The target was a ribosomal protein L7Ae/L30e/S12e/Gadd45 domain-containing protein from Erysipelotrichaceae.

Target sequence: MQDKVVNSIQMAIRAGKTIRGEGLIPSIINGSSKLVIYTSTIGNNSKKKILNKSKTAGIPAFELDELRFNSISNKAASAYGITDQGFAASLIEKLTSDKSTSADFNLSADTEKK

Starting nanobody, numbered sequentially rather than by an antibody scheme: QVQLQESGGGLVQAGDSLRLSCAASGRTFGIVLYGWFRQAPGKEREFVAASALSTYYADSVKGRFTISRNNAKNTVYLQMNSLKPEDTAVYYCVASRGFSRDSVRDPDFYDYWGQGTQVTVSS

The predicted pose of the binder on its target:
Amino acid sequence: MQDKVVNSIQMAIRAGKTIRGEGLIPSIINGSSKLVIYTSTIGNNSKKKILNKSKTAGIPAFELDELRFNSISNKAASAYGITDQGFAASLIEKLTSDKSTSADFNLSADTEKK
Amino acid sequence: QVQLQESGGGLVQAGDSLRLSCAASGRTFGIVLYGWFRQAPGKEREFVAASALSTYYADSVKGRFTISRNNAKNTVYLQMNSLKPEDTAVYYCVASRGFSRDSVRDPDFYDYWGQGTQVTVSS
């Protein structure tokens, strides 16, 4: 398994550093969650609530495609709040520096060299 | 709490290339989505490109424009190749702490906007 994002979320789960279910929105509001990851198939009302509350709290909220999200756990979940700053920072870096351009590939091979 | 400053605009001829840069400063931790919009005189703001886990492009620029980012420098780039007079516009750097695939093309989804840089492509 080469999915670094999924692996990192799984490690956060094992460390007891995630919140899901009915505790999620309260954890965003009170600052316990530092990052929210939600599935691409989440219901619109839940997505709007997560995005709005996360915006107000000043924390990132990130949609992950369903296949990757479902590989995190076999338990039903639509979103995870990451409650540890270290895990959150590491995940944000992985989520924003992944070379996934091949999935939405632009023909430009001139990536910035440095 | 986040400032975006574009640079690299100018006057070029059709067929030329140009690279725009956008420096983000302030409370940049947690920005997960950067993008570019453009606005030509008398027209609405138009989505150009966005970068999160994947990259997204307007159909009119696919194959010619490439968005990239350097998180260590809090900098976003737009490489624009094979420029056409139709690409003439003010280009705006944009950012959000949220990412939703369905919202990357919606200007109202982005909380932070730069001042814009003019790109003019003459024939």

All structures and binding changes were computer predictions, not laboratory measurements.

The first design, Phe99→Leu in the binder's CDR3, came out far behind the starting parent in the prediction. Phe99 had paired its backbone with target Ala61 and Glu63 while lying against target Phe62 and Glu63. With leucine, the nanobody could not be placed reliably. Leucine can make the same backbone bonds, so the flat ring probably helped hold this strand pairing together.

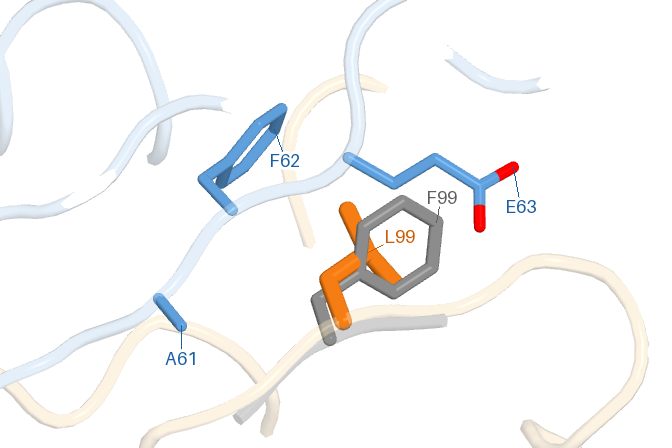
Phe99→Leu beside target Ala61, Phe62 and Glu63, with the old side chain gray, the new one orange and target residues blue. In every panel, a dashed line is a polar contact in that particular model; the text goes by what most predictions agree on, which may be fewer bonds.

Tyr56→Phe in CDR2 was predicted to be harmless but brought no gain, and the parent was kept. Tyrosine had only grazed target Asp104, and phenylalanine found no lasting partner as the pose shifted, suggesting that the hydroxyl contributed little.

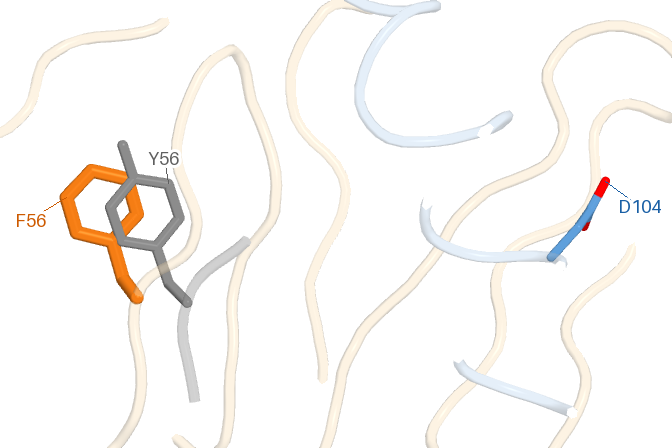
Tyr56→Phe near target Asp104.

Gly98→Thr in CDR3 was predicted to improve binding. Glycine had scarcely reached target Leu51 and Ala61, whereas threonine rested against both and against target Lys55, to which it also hydrogen-bonded. Its methyl and hydroxyl groups plausibly suited this partly greasy, partly polar patch. In the adjusted pose, binder Phe109 left Leu51 and gained a backbone hydrogen bond to Lys55. This design became the parent.

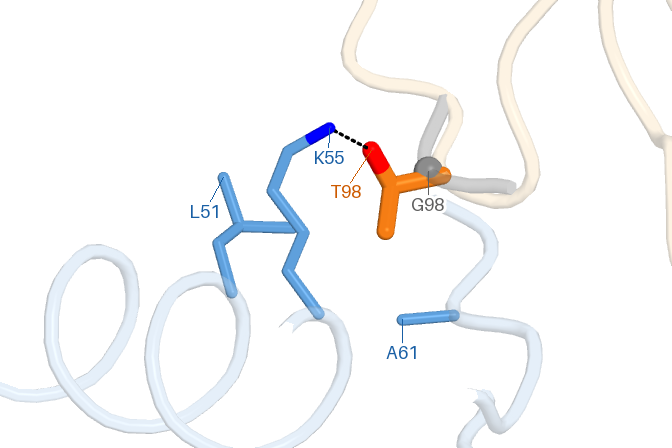
Gly98→Thr among target Leu51, Lys55 and Ala61.

The calculation strongly disfavored Ser96→Leu, also in CDR3, and it was dropped. Both serine and leucine merely brushed target Lys55. Binder Thr98 lost its packing against that lysine while binder Phe109 returned to target Leu51, but these small changes did not explain so large a setback.

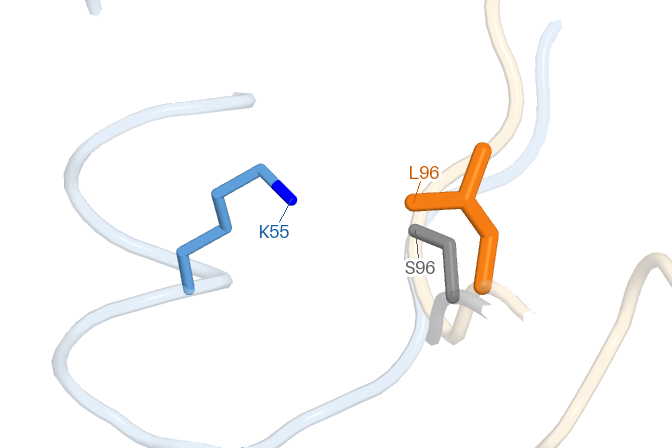
Ser96→Leu beside target Lys55.

A design combining Phe29→Leu and Gly30→Tyr in CDR1 with Tyr56→Asp in CDR2 was predicted to be very damaging and was discarded. Phe29 had spanned Gln85, Ala89 and Ile92 on a target helix, of which leucine reached only Ala89. Tyr30 leaned on target Pro60, Asp56 had no stable partner, and in the altered pose binder Thr98 and Phe109 lost their hydrogen bonds to target Lys55. Poorer helix coverage may have contributed, though no mutation could be singled out.

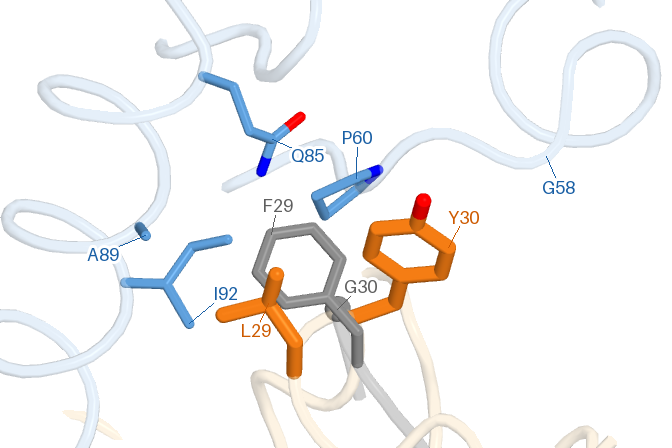
Phe29→Leu and Gly30→Tyr with target Pro60, Gln85, Ala89 and Ile92.

Phe99→Tyr came out ahead in the prediction and joined Thr98 in the parent. Tyrosine preserved the backbone bonds to target Tyr38, Ala61 and Glu63 and the packing against target Phe62 and Glu63. As the nanobody resettled, its Val32 moved from target Thr96 to Ile92, its Leu53 left target Leu95, and its framework Asn71 gained a hydrogen bond to target Glu93. The added hydroxyl had no evident partner, so the benefit may have been indirect.

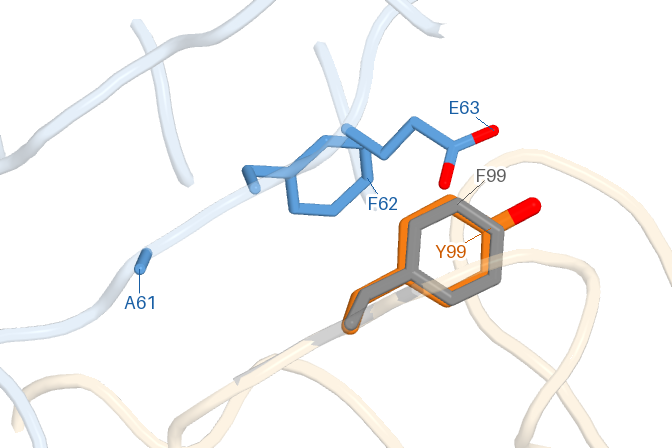
Phe99→Tyr beside target Ala61, Phe62 and Glu63.

Gly30→Pro in CDR1 was predicted to impair binding severely, so glycine stayed. It had made only glancing contact with target Pro60 and Ile92. Proline settled against Ile92, but the binder's neighboring Phe29 lost its own contact there. This turn may have needed glycine's small size or backbone freedom to seat the ring.

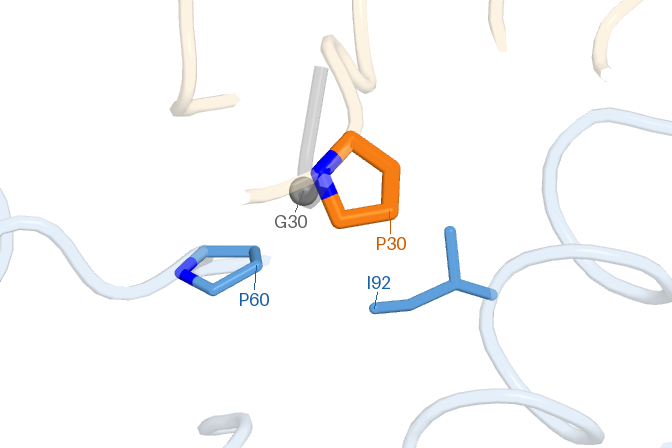
Gly30→Pro near target Pro60 and Ile92.

Ser54→Asn in CDR2 came out level with the parent in the prediction and was not adopted. Serine had no consistent contact, and asparagine only skimmed target Lys99, as might be expected of a polar exchange at the rim of an interface.

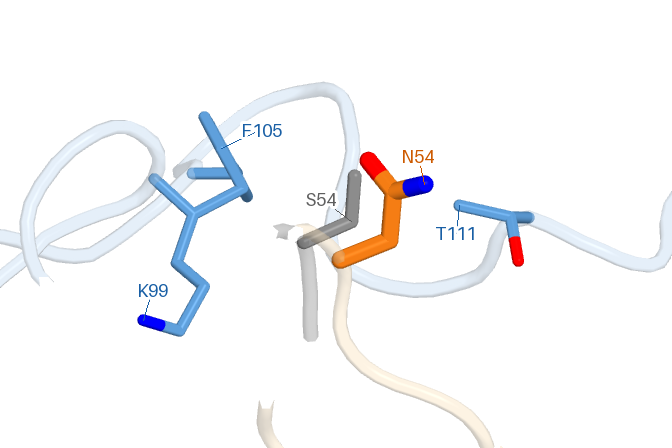
Ser54→Asn with target Lys99, Phe105 and Thr111.

Phe29→Asp was predicted to be harmful and was set aside. The ring's contacts with target Gln85, Ala89 and Ile92 disappeared, and the pose moved. A short, charged side chain that prefers water was probably a poor match for this largely nonpolar helix face.

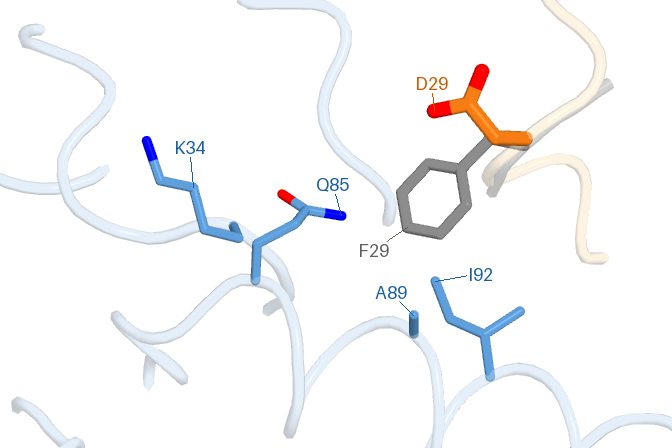
Phe29→Asp with target Lys34, Gln85, Ala89 and Ile92.

Together, Ala52→Phe and Leu53→Glu in CDR2 and Tyr99→Arg in CDR3 were strongly disfavored by the calculation, leaving the parent unchanged. All three original residues had lain against target Phe62. Phe52 still did and also reached target Leu95, while Glu53 formed a salt bridge with target Arg68. Arg99 kept the backbone bonds but lost the ring's packing, and binder Val32 and Glu53 also came away from Phe62. The new contacts apparently could not compensate, although the mutations' separate effects were unresolved.

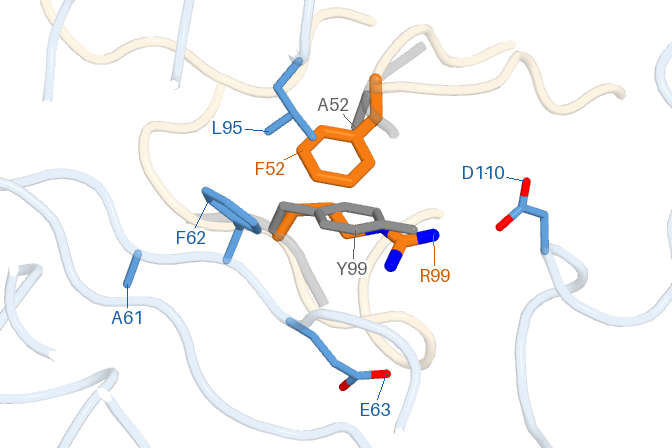
Tyr99→Arg and Ala52→Phe with target Ala61, Phe62, Glu63 and Leu95.

Asp102→Ser in CDR3 was predicted to be tolerated, without displacing the parent. The aspartate's salt bridge to target Lys47 in the starting design had already faded to a marginal contact. Serine was similarly marginal, so the charge seemed dispensable by this stage.

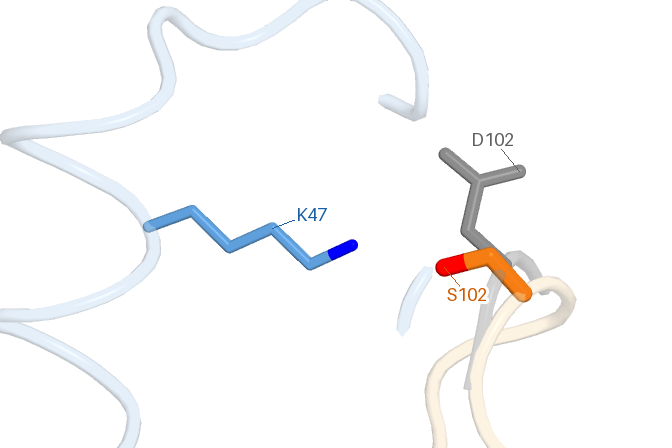
Asp102→Ser near target Lys47.

The design carrying Leu53→Glu, Ser96→Asp and Arg101→Pro fell far behind in the prediction and was not kept. In a changed pose, Asp96 formed salt bridges with target Lys49 and Lys53. However, binder position 53 lost target Phe62, position 101 lost its backbone bond to target Glu63, and binder Tyr99 no longer rested on Glu63. The new charge pairs may have come at the expense of the existing fit.

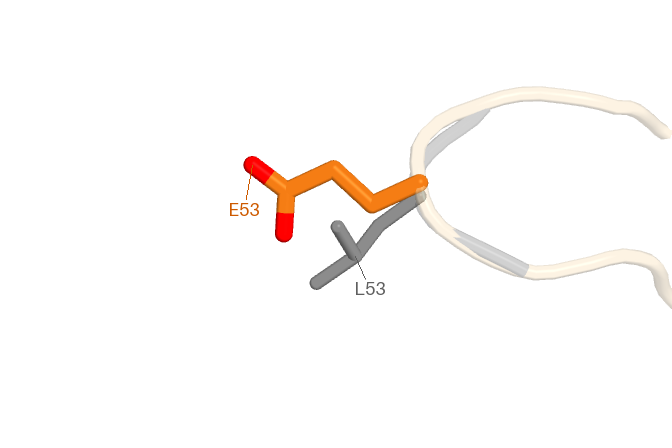
Leu53→Glu, with the old binder laid onto the new pose and no target residue close enough to draw.

Phe29→Ala was predicted to impair binding, and the parent stood. Alanine lost the contacts with target Gln85, Ala89 and Ile92, and binder Asn71 lost its bond to target Glu93. Because alanine adds no charge, this result and the aspartate result together pointed to the missing ring as the shared problem.

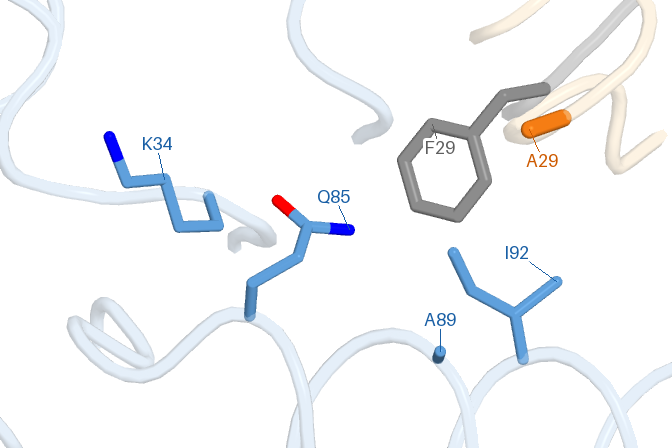
Phe29→Ala with target Lys34, Gln85, Ala89 and Ile92.

Combining Leu53→Phe, Ser96→Pro and Thr98→Tyr was predicted to be highly damaging, and none was retained. In the parent, Leu53 had touched target Phe62, and Thr98 had sat against target Leu51 and Lys55. The variant gave no dependable pose, so crowding by the rings or distortion of CDR3 by proline remained guesses.

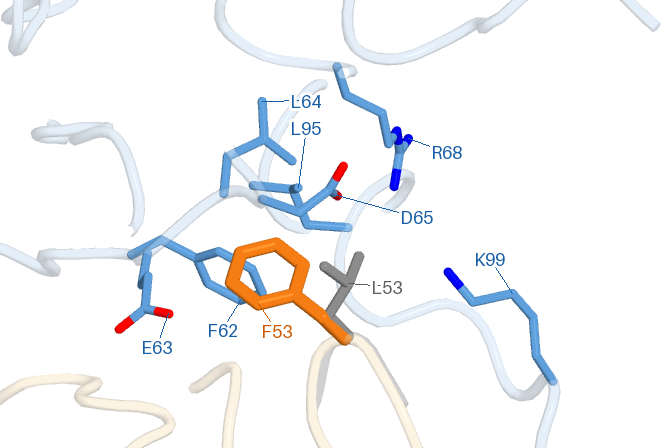
Leu53→Phe, with the variant laid onto the parent's pose, near target Phe62, Leu64, Arg68 and Leu95.

Phe29→Leu and Val32→Phe in CDR1, with the reversion Tyr99→Phe, came out far behind in the prediction and were rejected. Val32 had touched target Phe62 and Ile92, and the larger ring also reached target Leu35, Pro60, Ala61, Leu95 and Thr96. Position 99 kept its contacts, but Leu29 held only Ile92, and the binder's framework Arg69 and Asn71 lost contacts at target Thr96 and Glu93. Extra bulk may have levered the framework away, though the other mutations could also have contributed.

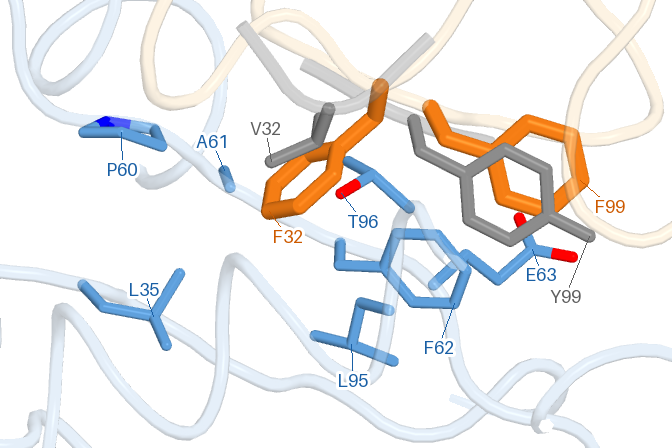
Val32→Phe and Tyr99→Phe with target Leu35, Pro60, Phe62, Glu63 and Thr96.

The combination of Ser54→Asn in CDR2 with Arg101→Pro and Phe109→His in CDR3 was predicted to be advantageous and became the parent. Pro101 lay against target Glu63 in place of arginine's backbone hydrogen bond, while Asn54 and His109 had no persistent contacts. Binder Phe29 gained target Pro60, binder Leu53 regained target Leu95, and binder Lys62 formed a salt bridge with target Asp110. These gains apparently outweighed the hydrogen bonds lost from binder positions 98 and 109 to target Lys55 and from position 99 to target Tyr38. Proline might have steadied the loop, but only Asn54 had been tested alone, with no clear effect.

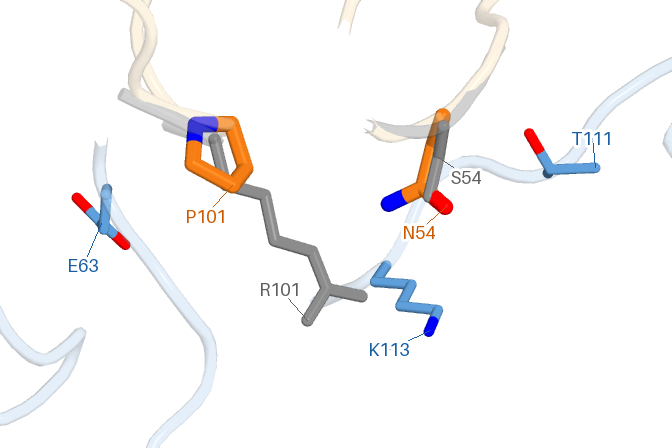
Arg101→Pro and Ser54→Asn with target Glu63, Thr111 and Lys113.

A design with Val32→Ser, Thr98→Ile and Asp111→Asn was heavily disfavored by the calculation and went no further. Ser32 kept target Phe62 but lost Ile92, while Ile98 added target Ala61 to the existing contact with Leu51. Neutral Asn111 gave up CDR3's salt bridge to target Lys55, and the bridge from binder Lys62 to target Asp110 also broke. Lost charge pairing and lost hydrophobic contact were both plausible causes.

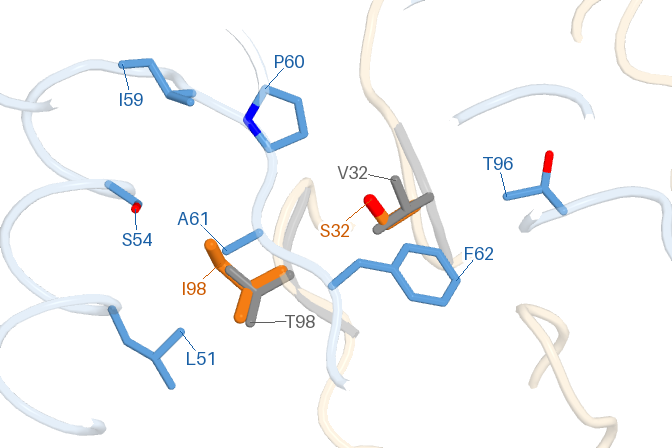
Val32→Ser and Thr98→Ile with target Leu51, Pro60, Ala61 and Phe62.

Ser100→Pro in CDR3 was predicted to be neutral, so serine remained. Proline gave up the hydrogen bond and packing with target Glu63 and met target Leu51 instead, while binder Asp102 recovered its salt bridge to target Lys47. The gains and losses seemed to cancel.

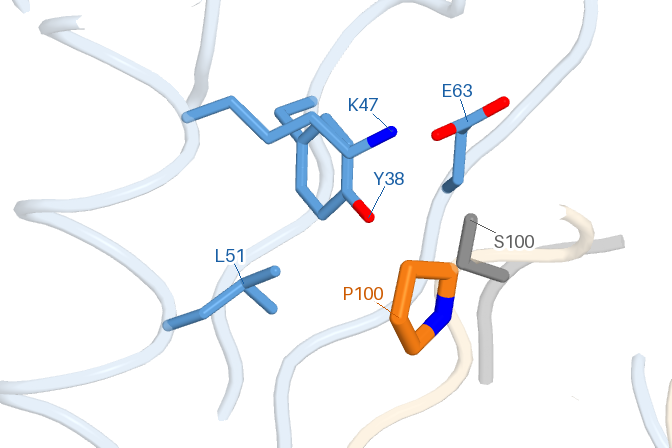
Ser100→Pro among target Tyr38, Lys47, Leu51 and Glu63.

The best design carried Ser54→Asn, Gly98→Thr, Phe99→Tyr, Arg101→Pro and Phe109→His. It came out far ahead of the start in the prediction, with a confidently modelled interface.

Final sequence: QVQLQESGGGLVQAGDSLRLSCAASGRTFGIVLYGWFRQAPGKEREFVAASALNTYYADSVKGRFTISRNNAKNTVYLQMNSLKPEDTAVYYCVASRTYSPDSVRDPDHYDYWGQGTQVTVSS

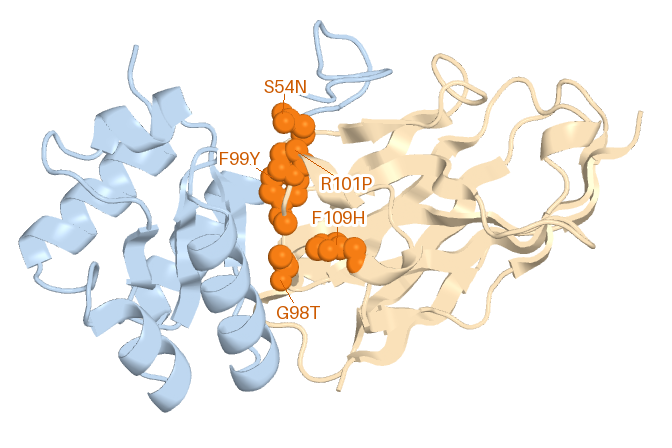
The whole final complex, with the target pale blue, the binder pale orange and side chains that differ from the start as orange spheres.

Overall, the predictions favored a CDR3 whose backbone at positions 97 and 99 paired with the target strand at Ala61 and Glu63. They preferred an aromatic ring at binder position 99 against target Phe62, with tyrosine ahead of phenylalanine, and threonine over glycine at 98 beside target Leu51. On the target helix bearing Ala89 and Ile92, they favored binder Phe29 followed by glycine. The best design also kept hydrophobic Val32 and Leu53 around target Phe62, framework Arg69 and Asn71 at target Thr96, and salt bridges from Asp111 to target Lys55 and from Lys62 to target Asp110, though none of these binder residues was tested alone. Pro101 and His109 were favored as part of a combination, and binder positions 54, 56, 100 and 102 tolerated the single substitutions tried.

The calculations argued against removing the binder's rings at 29 or 99, placing proline at 30, or putting leucine at 96. Extra salt bridges or bulkier packing did not rescue designs that lost established contacts on the target's strand and helix.